# Side-chain replacements in a nanobody designed against UPF0237 protein HMPREF9430_00184

The target was UPF0237 protein HMPREF9430_00184 from Bacillota.

Target sequence, possibly a single domain: MRAVITVVGKDKPGILAYIATKCAEREINIVDVTQKVLQDLFTMIMIVEVPSNLENFRKVAYDLESAGDEQHLKVHVMHEDIFNSMHTI

Starting nanobody, numbered sequentially rather than by an antibody scheme: EVQLVESGGGLVQAGGSLGLSCSASGLIFIILFMGWYRQAPGKQREFVARILIFGRTFYADTVKGRFTISRDNAKNTVYLQMNSLKPEDTAVYYCSSLDLLLETYWGQGTLVTVSS

The predicted pose of the binder on its target:
């Protein structure tokens, strides 16, 4: 199952490592990553493969978003189909 | 501030081809998608094409198979190759983008005129 993860927050060392570690703990494969720091703002978007059913996807999304909150990072996890539908907004 | 600048518009005969480009400049955060809309005189602005950051593309049915969108992420530039042009493709073409902070930007537009 493919998902898109976005991360936004105040730049600091270790953000990428923290998020990637949380992904690895859940057997999430990172397929592609783009990140940029501008004016002390860290921004990142990833496309990932989540190895499970739909019920586990909601749990994984909640867990990653909560892990982001612990580090003062706004993390959003969405199904790839939802990300692709943003073009209609 | 972000500015989108379109180029490549002009006059072309029916059946011809024209390439548009649009470059973003300024304080540019990660751009989730870039795309093209058009507005013919007396009509509402309509979607033409969009390309997402990971390369997925979407086209309006009226241009599918004739228009090709592409992007150069390193240059923050989007291109629209328009082939087999028809008089009904005559419009002002607008570049648009959405960044990761969910801010939408628009260009000033470039006129494309297709003569019969």
């Amino acid at each position: 199952m493919r998902a898109v993860i976005t991360v936004v927050g105040k730049d600091k060392p270790g953000i990428l490592a923290y998020i990637a570690t949380k992904c690895a703990e859940r057997e999430i494969n990172i397929v592609d990553v783009t990140q940029k720091v501008l004016q002390d703002l860290f921004t990142m978007i990833m496309i990932v493969e989540v190895p499970s059913n739909l019920e586990n996807f909601r749990k994984v999304a909640y867990d990653l978003e909560s892990a982001g909150d612990e580090q003062h990072l706004k993390v959003h996890v969405m199904h790839e189909d939802i990300f692709n539908s943003m073009h209609t907004i | 501030e972000v500015q989108l600048v379109e180029s490549g518009g002009g006059l072309v005969q029916a059946g011809g081809s024209l390439g548009l480009s649009c470059s973003a400049s300024g304080l540019i955060f990660i751009i989730l998608f870039m795309g093209w809309y058009r507005q013919a005189p007396g009509k509402q602005r309509e979607f033409v094409a969009r390309i997402l950051i990971f390369g997925r593309t979407f086209y309006a049915d009226t241009v599918k198979g004739r228009f090709t969108i592409s992007r150069d992420n390193a240059k923050n530039t989007v291109y629209l190759q328009m082939n087999s042009l028809k008089p009904e493709d005559t419009a002002v073409y607008y570049c648009s983008s959405l960044d990761l902070l969910l801010e939408t930007y628009w260009g000033q537009g470039t006129l494309v005129t297709v003569s019969s």

All structures and effects on binding described here were computed by a prediction model, not measured in a laboratory.

## Phe29→Ser

The first variant replaced Phe29 in the binder's CDR1, whose ring lay against target Leu38 and Leu41. Predicted affinity was lower than for the starting design. Serine only grazed target Leu38 and Thr43, and the binder's Leu27 lost contact with target Gln39. A small polar side chain probably could not cover the hydrophobic surface of the leucines, and the starting design remained the parent sequence.

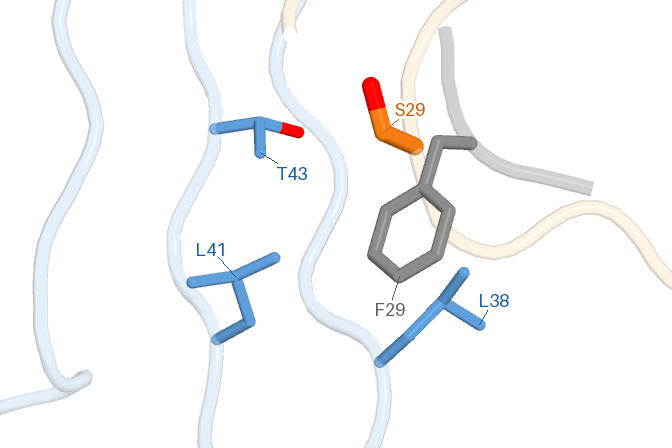
Phe29→Ser beside target Leu38, Leu41 and Thr43, with the old side chain in gray, the new one in orange and target residues in blue. These views use one predicted model apiece and draw its polar contacts as dashes; only those that persist from model to model count as bonds in the text.

## Ile30→Leu

Ile30, also in CDR1, rested on the target's strand residues Thr34, Gln35, Lys36 and Thr43. Its leucine variant scored below the parent sequence. Leucine kept these partners and also reached target Met44, so the contacts did not explain the decline. The β-branched shape of isoleucine may have suited the site better.

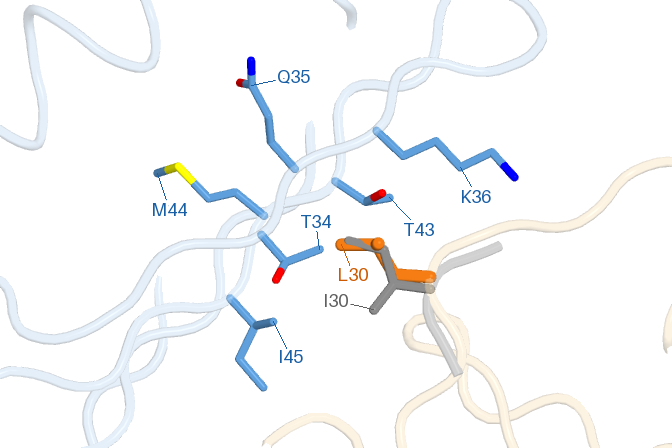
Ile30→Leu with target Thr34, Gln35, Lys36, Thr43 and Met44.

## Phe54→Leu

In CDR2, Phe54 covered target Asp32, Ile45, Met46 and Ile47, a largely hydrophobic stretch of strand surface. With leucine in its place, predicted binding was much weaker. The variant could not be placed reliably on the target, which suggested that a smaller aliphatic group was a poor substitute for the broad, flat ring.

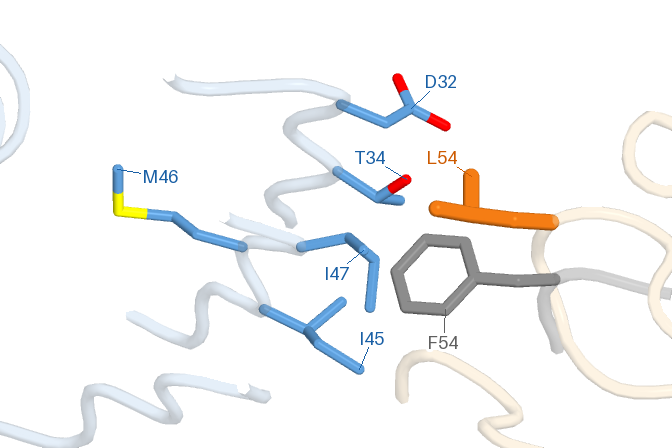
Phe54→Leu with target Asp32, Ile45, Met46 and Ile47.

## Leu52→Ile

The binder's Leu52, in CDR2, touched Phe83 and Asn84 in a helical segment of the target. The predicted effect of isoleucine was strongly negative, and no dependable binding arrangement emerged. Because the two residues are isomers, shape was the likely cause: branching next to the backbone may have crowded the loop or restricted its conformation.

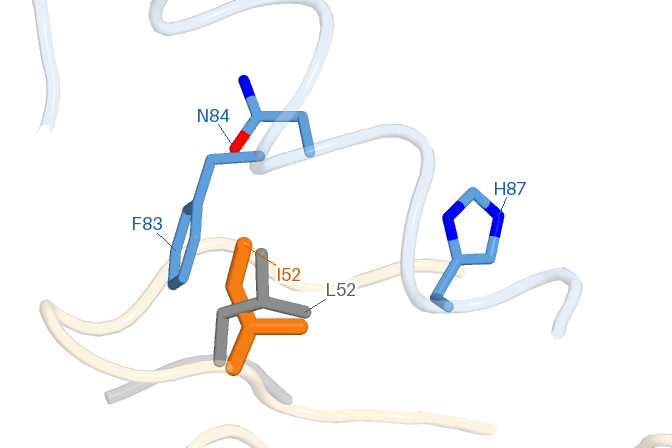
Leu52→Ile laid onto the earlier design's pose, near target Phe83, Asn84 and His87.

## Leu101→Thr

Leu101 in CDR3 made hydrophobic contact with target Val8 and Leu41. Replacing it with threonine was expected to reduce affinity. Threonine held no consistent contact with the target, and the neighboring binder residue Leu100 lost target Ile45. The shorter, more polar side chain presumably could not reach the nonpolar patch.

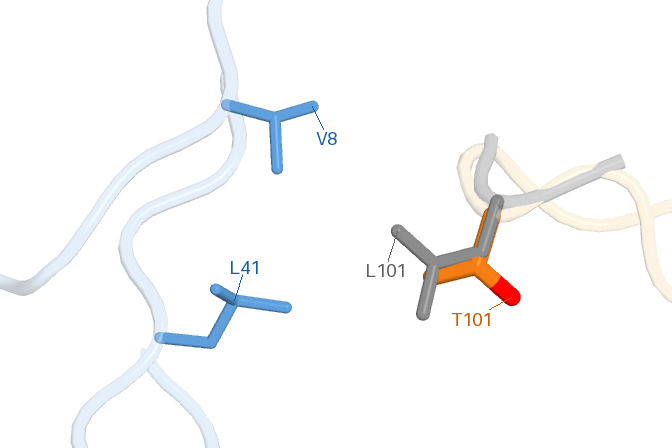
Leu101→Thr with target Val8 and Leu41.

## Leu32→Ala

The CDR1 residue Leu32 leaned on the ring of target Phe83. Shortening it to alanine gave a far lower predicted affinity and left the geometry of the complex uncertain. A methyl group probably left unfilled space beside the ring, although leucine may also have supported the binder's own loops.

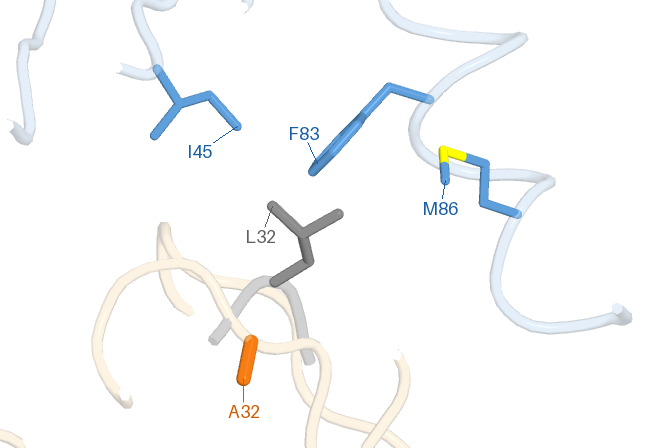
Leu32→Ala laid onto the earlier design's pose, near target Ile45, Phe83 and Met86.

## Phe54→Val

Valine was next substituted for the binder's Phe54, the ring over target Asp32, Ile45, Met46 and Ile47. This variant scored far below the parent sequence and had no trustworthy docked structure. Smaller still than leucine, valine probably left much of the patch uncovered.

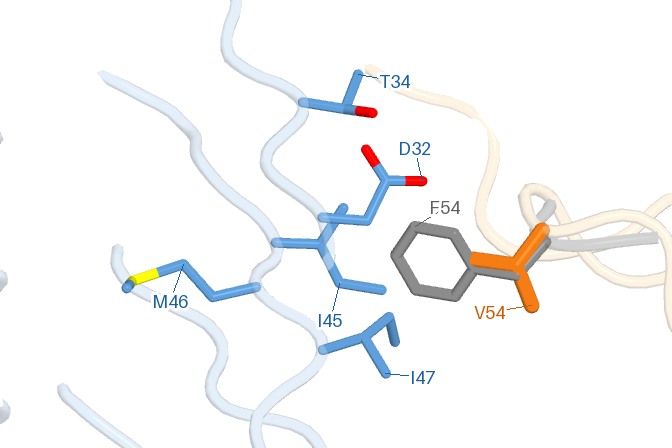
Phe54→Val with target Asp32, Ile45, Met46 and Ile47.

## Phe54→Ile

Isoleucine was tested at the same CDR2 position, where phenylalanine had spanned target Asp32 and Ile45 through Ile47. Predicted binding was again much weaker, with no well-defined complex. Together with the leucine and valine variants, this implied that hydrophobicity was insufficient without the size or flatness of the ring.

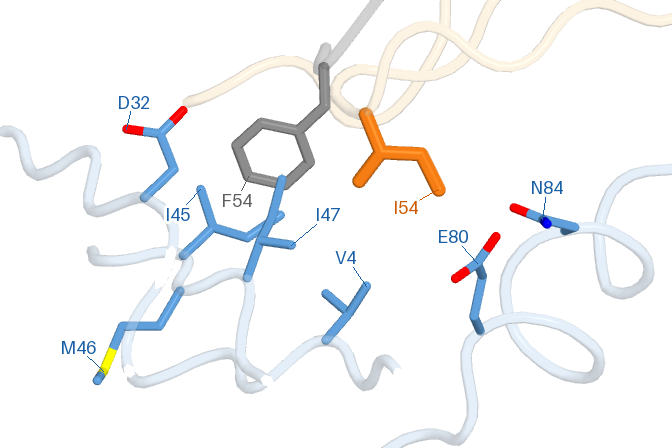
Phe54→Ile among target residues including Val4, Asp32, Ile45, Met46 and Ile47.

## Arg56→Lys

Arg56 in CDR2 made only glancing contact with target Asn84. With lysine there, predicted affinity was higher. Lysine kept the positive charge and settled against Asn84, perhaps because its slimmer end fitted beside the helix more easily than a guanidinium group. The replacement was carried forward, and this variant became the parent sequence.

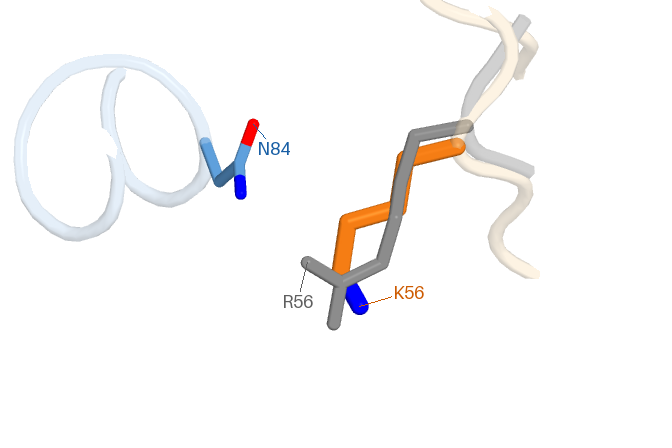
Arg56→Lys beside target Asn84.

## Phe29→Ser with Lys56 present

Serine was introduced again at binder position 29, where phenylalanine still lay on target Leu38 and Leu41. Relative to the new parent sequence, the predicted effect was strongly negative, and this time the binder had no reliable placement. The size of the penalty differed between backgrounds, but both results pointed to a need for hydrophobic cover over these leucines.

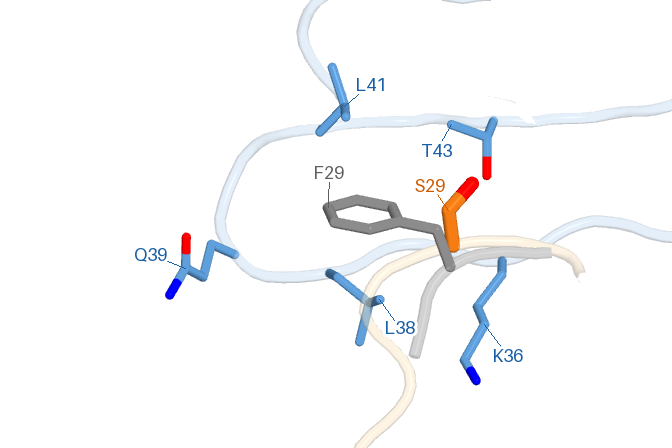
Phe29→Ser in the Lys56 design, with target residues including Leu38, Leu41 and Thr43.

## Phe33→Ser

In the parent sequence, Phe33 of CDR1 contacted Phe83, Met86 and His87 near the target's C-terminus. Serine left predicted affinity essentially unchanged. It retained only the contact with His87, which the binder's Leu52 now also touched. Either that adjustment compensated or the ring had contributed little despite its contacts. The replacement was not adopted.

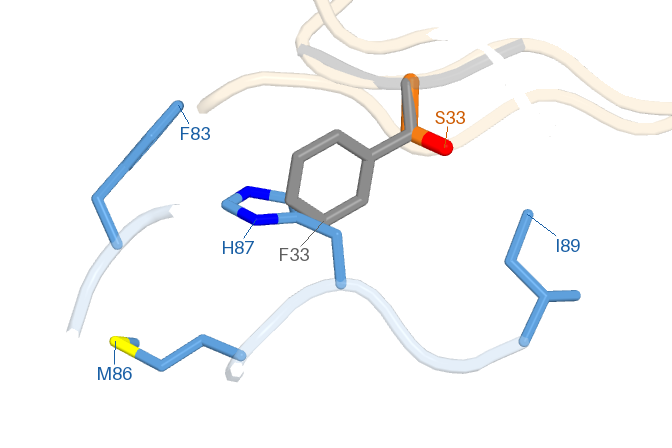
Phe33→Ser with target Phe83, Met86, His87 and Ile89.

## Leu52→Gly

This variant removed the side chain of binder Leu52, which had rested on target Phe83 and Asn84. The replacement was expected to enhance affinity greatly. Glycine itself made no persistent target contact, but the binder's Phe54 now also reached target Val4 and Phe83, while its Leu100 lost target Ile45.

Removing bulk, or freeing the backbone, probably let CDR2 seat the Phe54 ring more fully. That reading also fitted the isoleucine variant, which had kept the bulk and added a constraint near the backbone. Gly52 joined Lys56 in the parent sequence.

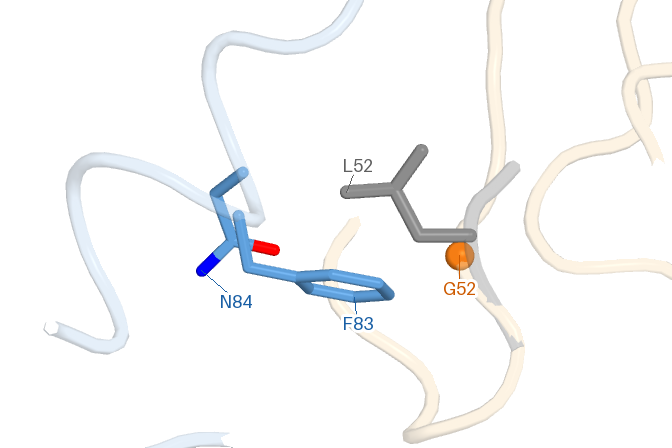
Leu52→Gly beside target Phe83 and Asn84.

## Leu100→Arg

Leu100 in CDR3 now lay against target Thr43. Its arginine variant scored far below the parent sequence, and no credible arrangement of the two chains was obtained. A long, charged side chain was probably hard to accommodate on a strand surface flanked by nonpolar residues such as target Val8 and Ile45.

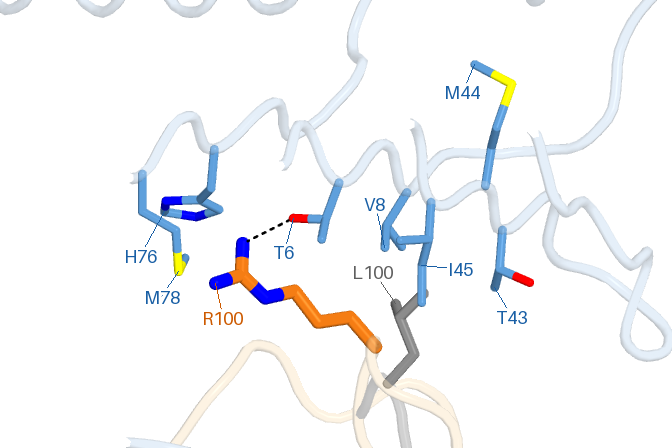
Leu100→Arg among target residues including Thr6, Val8, Thr43 and Ile45.

## Phe54→Arg

Arginine replaced the binder's Phe54, which by this stage touched target Val4, Asp32, Ile45, Met46, Ile47 and Phe83. Predicted affinity was much lower. Arginine formed a salt bridge with Asp32 and still touched Ile47, but it lost the other hydrophobic partners and brought its charge close to target Arg2. The binder's Ile53 also lost target Phe83.

Neither the salt bridge nor a new hydrogen bond from binder Tyr37 to target Thr88 appeared to offset these losses. As with the aliphatic replacements, the missing ring was the likely main cause, here perhaps compounded by charge repulsion.

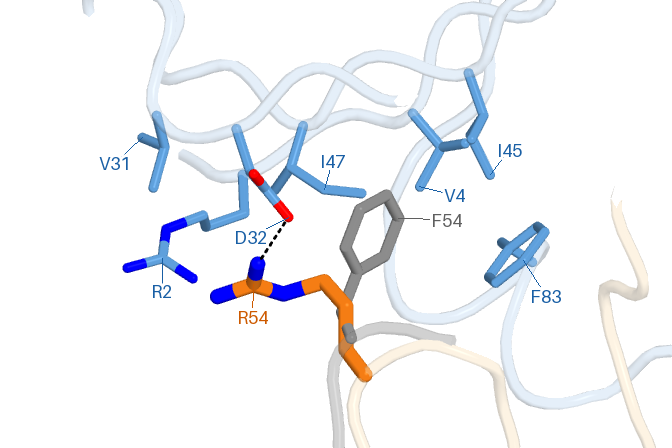
Phe54→Arg with target residues including Arg2, Asp32, Ile45, Ile47 and Phe83.

## Ile28→Thr

Ile28 in CDR1 was hydrogen-bonded through its backbone to target Lys36. Predicted binding was weaker with threonine. The backbone bond survived and threonine added a further hydrogen bond to Lys36, but the binder's Leu27 lost target Gln39. The extra bond may have gained little in competition with water, while the loop's fit shifted unfavorably.

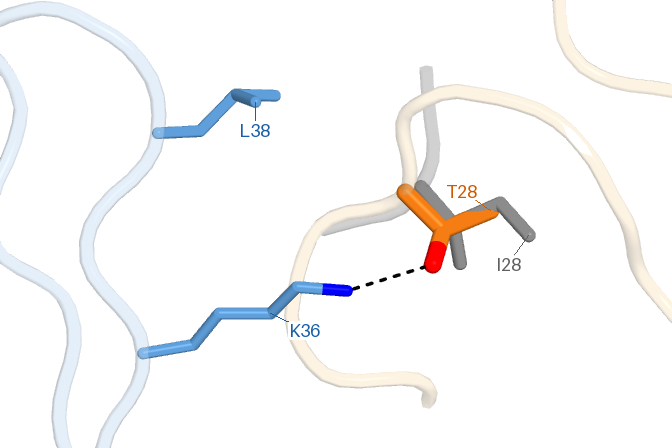
Ile28→Thr with target Lys36 and Leu38.

## Phe54→Lys

Lysine was placed at binder position 54, where the ring had bridged target Phe83 and the strand residues Val4, Asp32 and Ile45 through Ile47. The replacement was expected to reduce affinity sharply, and the binding mode was left unresolved. Although target Asp32 offered an opposite charge, a thin, flexible chain presumably could not cover the surrounding hydrophobic surface.

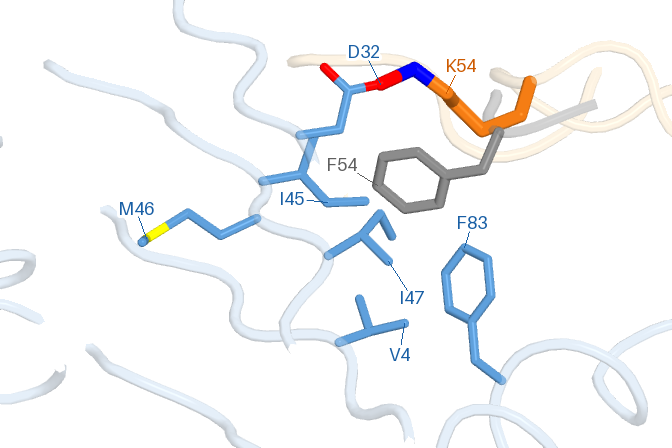
Phe54→Lys with target Val4, Asp32, Ile45, Met46, Ile47 and Phe83.

## Ile30→Tyr

The binder's Ile30 sat against target Thr34, Gln35, Lys36, Thr43 and Met44. The predicted effect of tyrosine was strongly negative, and the variant could not be docked with confidence. The ring was probably too large for the site. Since even leucine had scored below isoleucine, the position appeared sensitive to both size and shape.

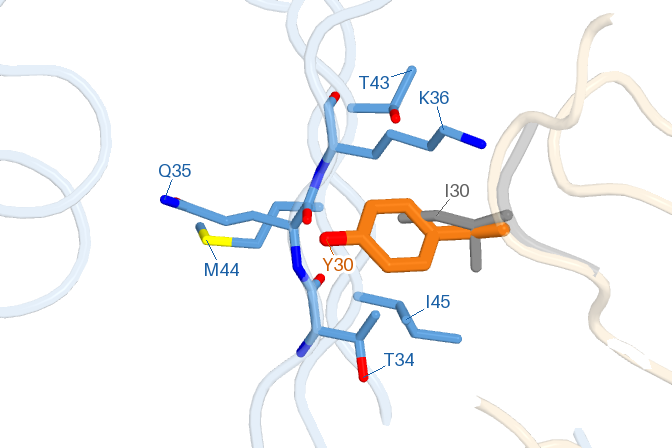
Ile30→Tyr laid onto the earlier design's pose, near target Thr34, Gln35, Lys36, Thr43 and Met44.

## The Leu52→Gly/Arg56→Lys design

The best design overall carried Leu52→Gly/Arg56→Lys, both in CDR2. Its predicted affinity was much higher than that of the starting nanobody, and its interface was modelled with confidence.

Final sequence: EVQLVESGGGLVQAGGSLGLSCSASGLIFIILFMGWYRQAPGKQREFVARIGIFGKTFYADTVKGRFTISRDNAKNTVYLQMNSLKPEDTAVYYCSSLDLLLETYWGQGTLVTVSS

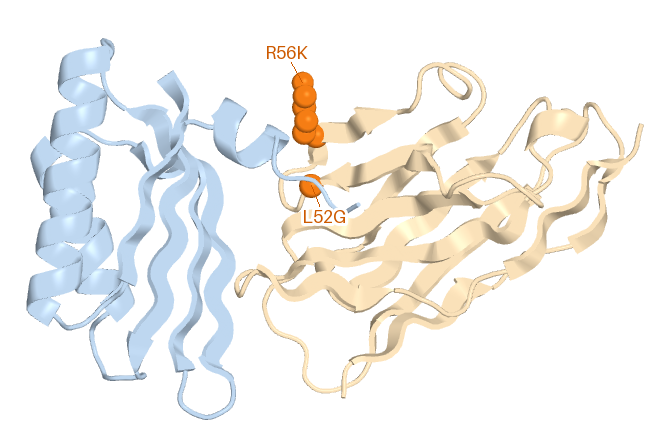
The whole final complex, with the target in pale blue, the binder in pale orange and the side chains that differ from the start as orange spheres.

## What the predictions favored against this target

The predictions favored a binder that covered the target's strand surface with well-fitted hydrophobic side chains while also engaging its C-terminal region. The clearest requirement was phenylalanine at binder position 54, over target Val4, Ile45, Met46, Ile47 and Phe83. Every aliphatic or positively charged replacement there greatly lowered predicted affinity, even when it paired with target Asp32. Glycine was favored at position 52, apparently because it let this ring settle, and lysine was preferred to arginine at position 56, beside target Asn84.

In CDR1, the favored residues were Phe29 over target Leu38 and Leu41, the β-branched Ile30 between target Thr34 and Thr43, and Leu32 against target Phe83. Isoleucine was preferred to threonine at position 28, where the backbone bonded to target Lys36. In CDR3, leucine was favored at position 100 against target Thr43 and at position 101 against target Val8 and Leu41. Binder position 33 tolerated serine, though this was tested only before Gly52 was introduced. Other contacts in the final model, including binder Arg50 with target His87 and the framework residues Tyr37 and Trp106 with target Ile89, were not probed by replacement.

The changes to avoid, according to the predictions, were shrinking the hydrophobic anchors, placing charge on the strand surface at binder positions 54 or 100, and putting a large ring at position 30 or isoleucine at position 52. An added hydrogen bond or salt bridge was not by itself a sign of stronger predicted binding.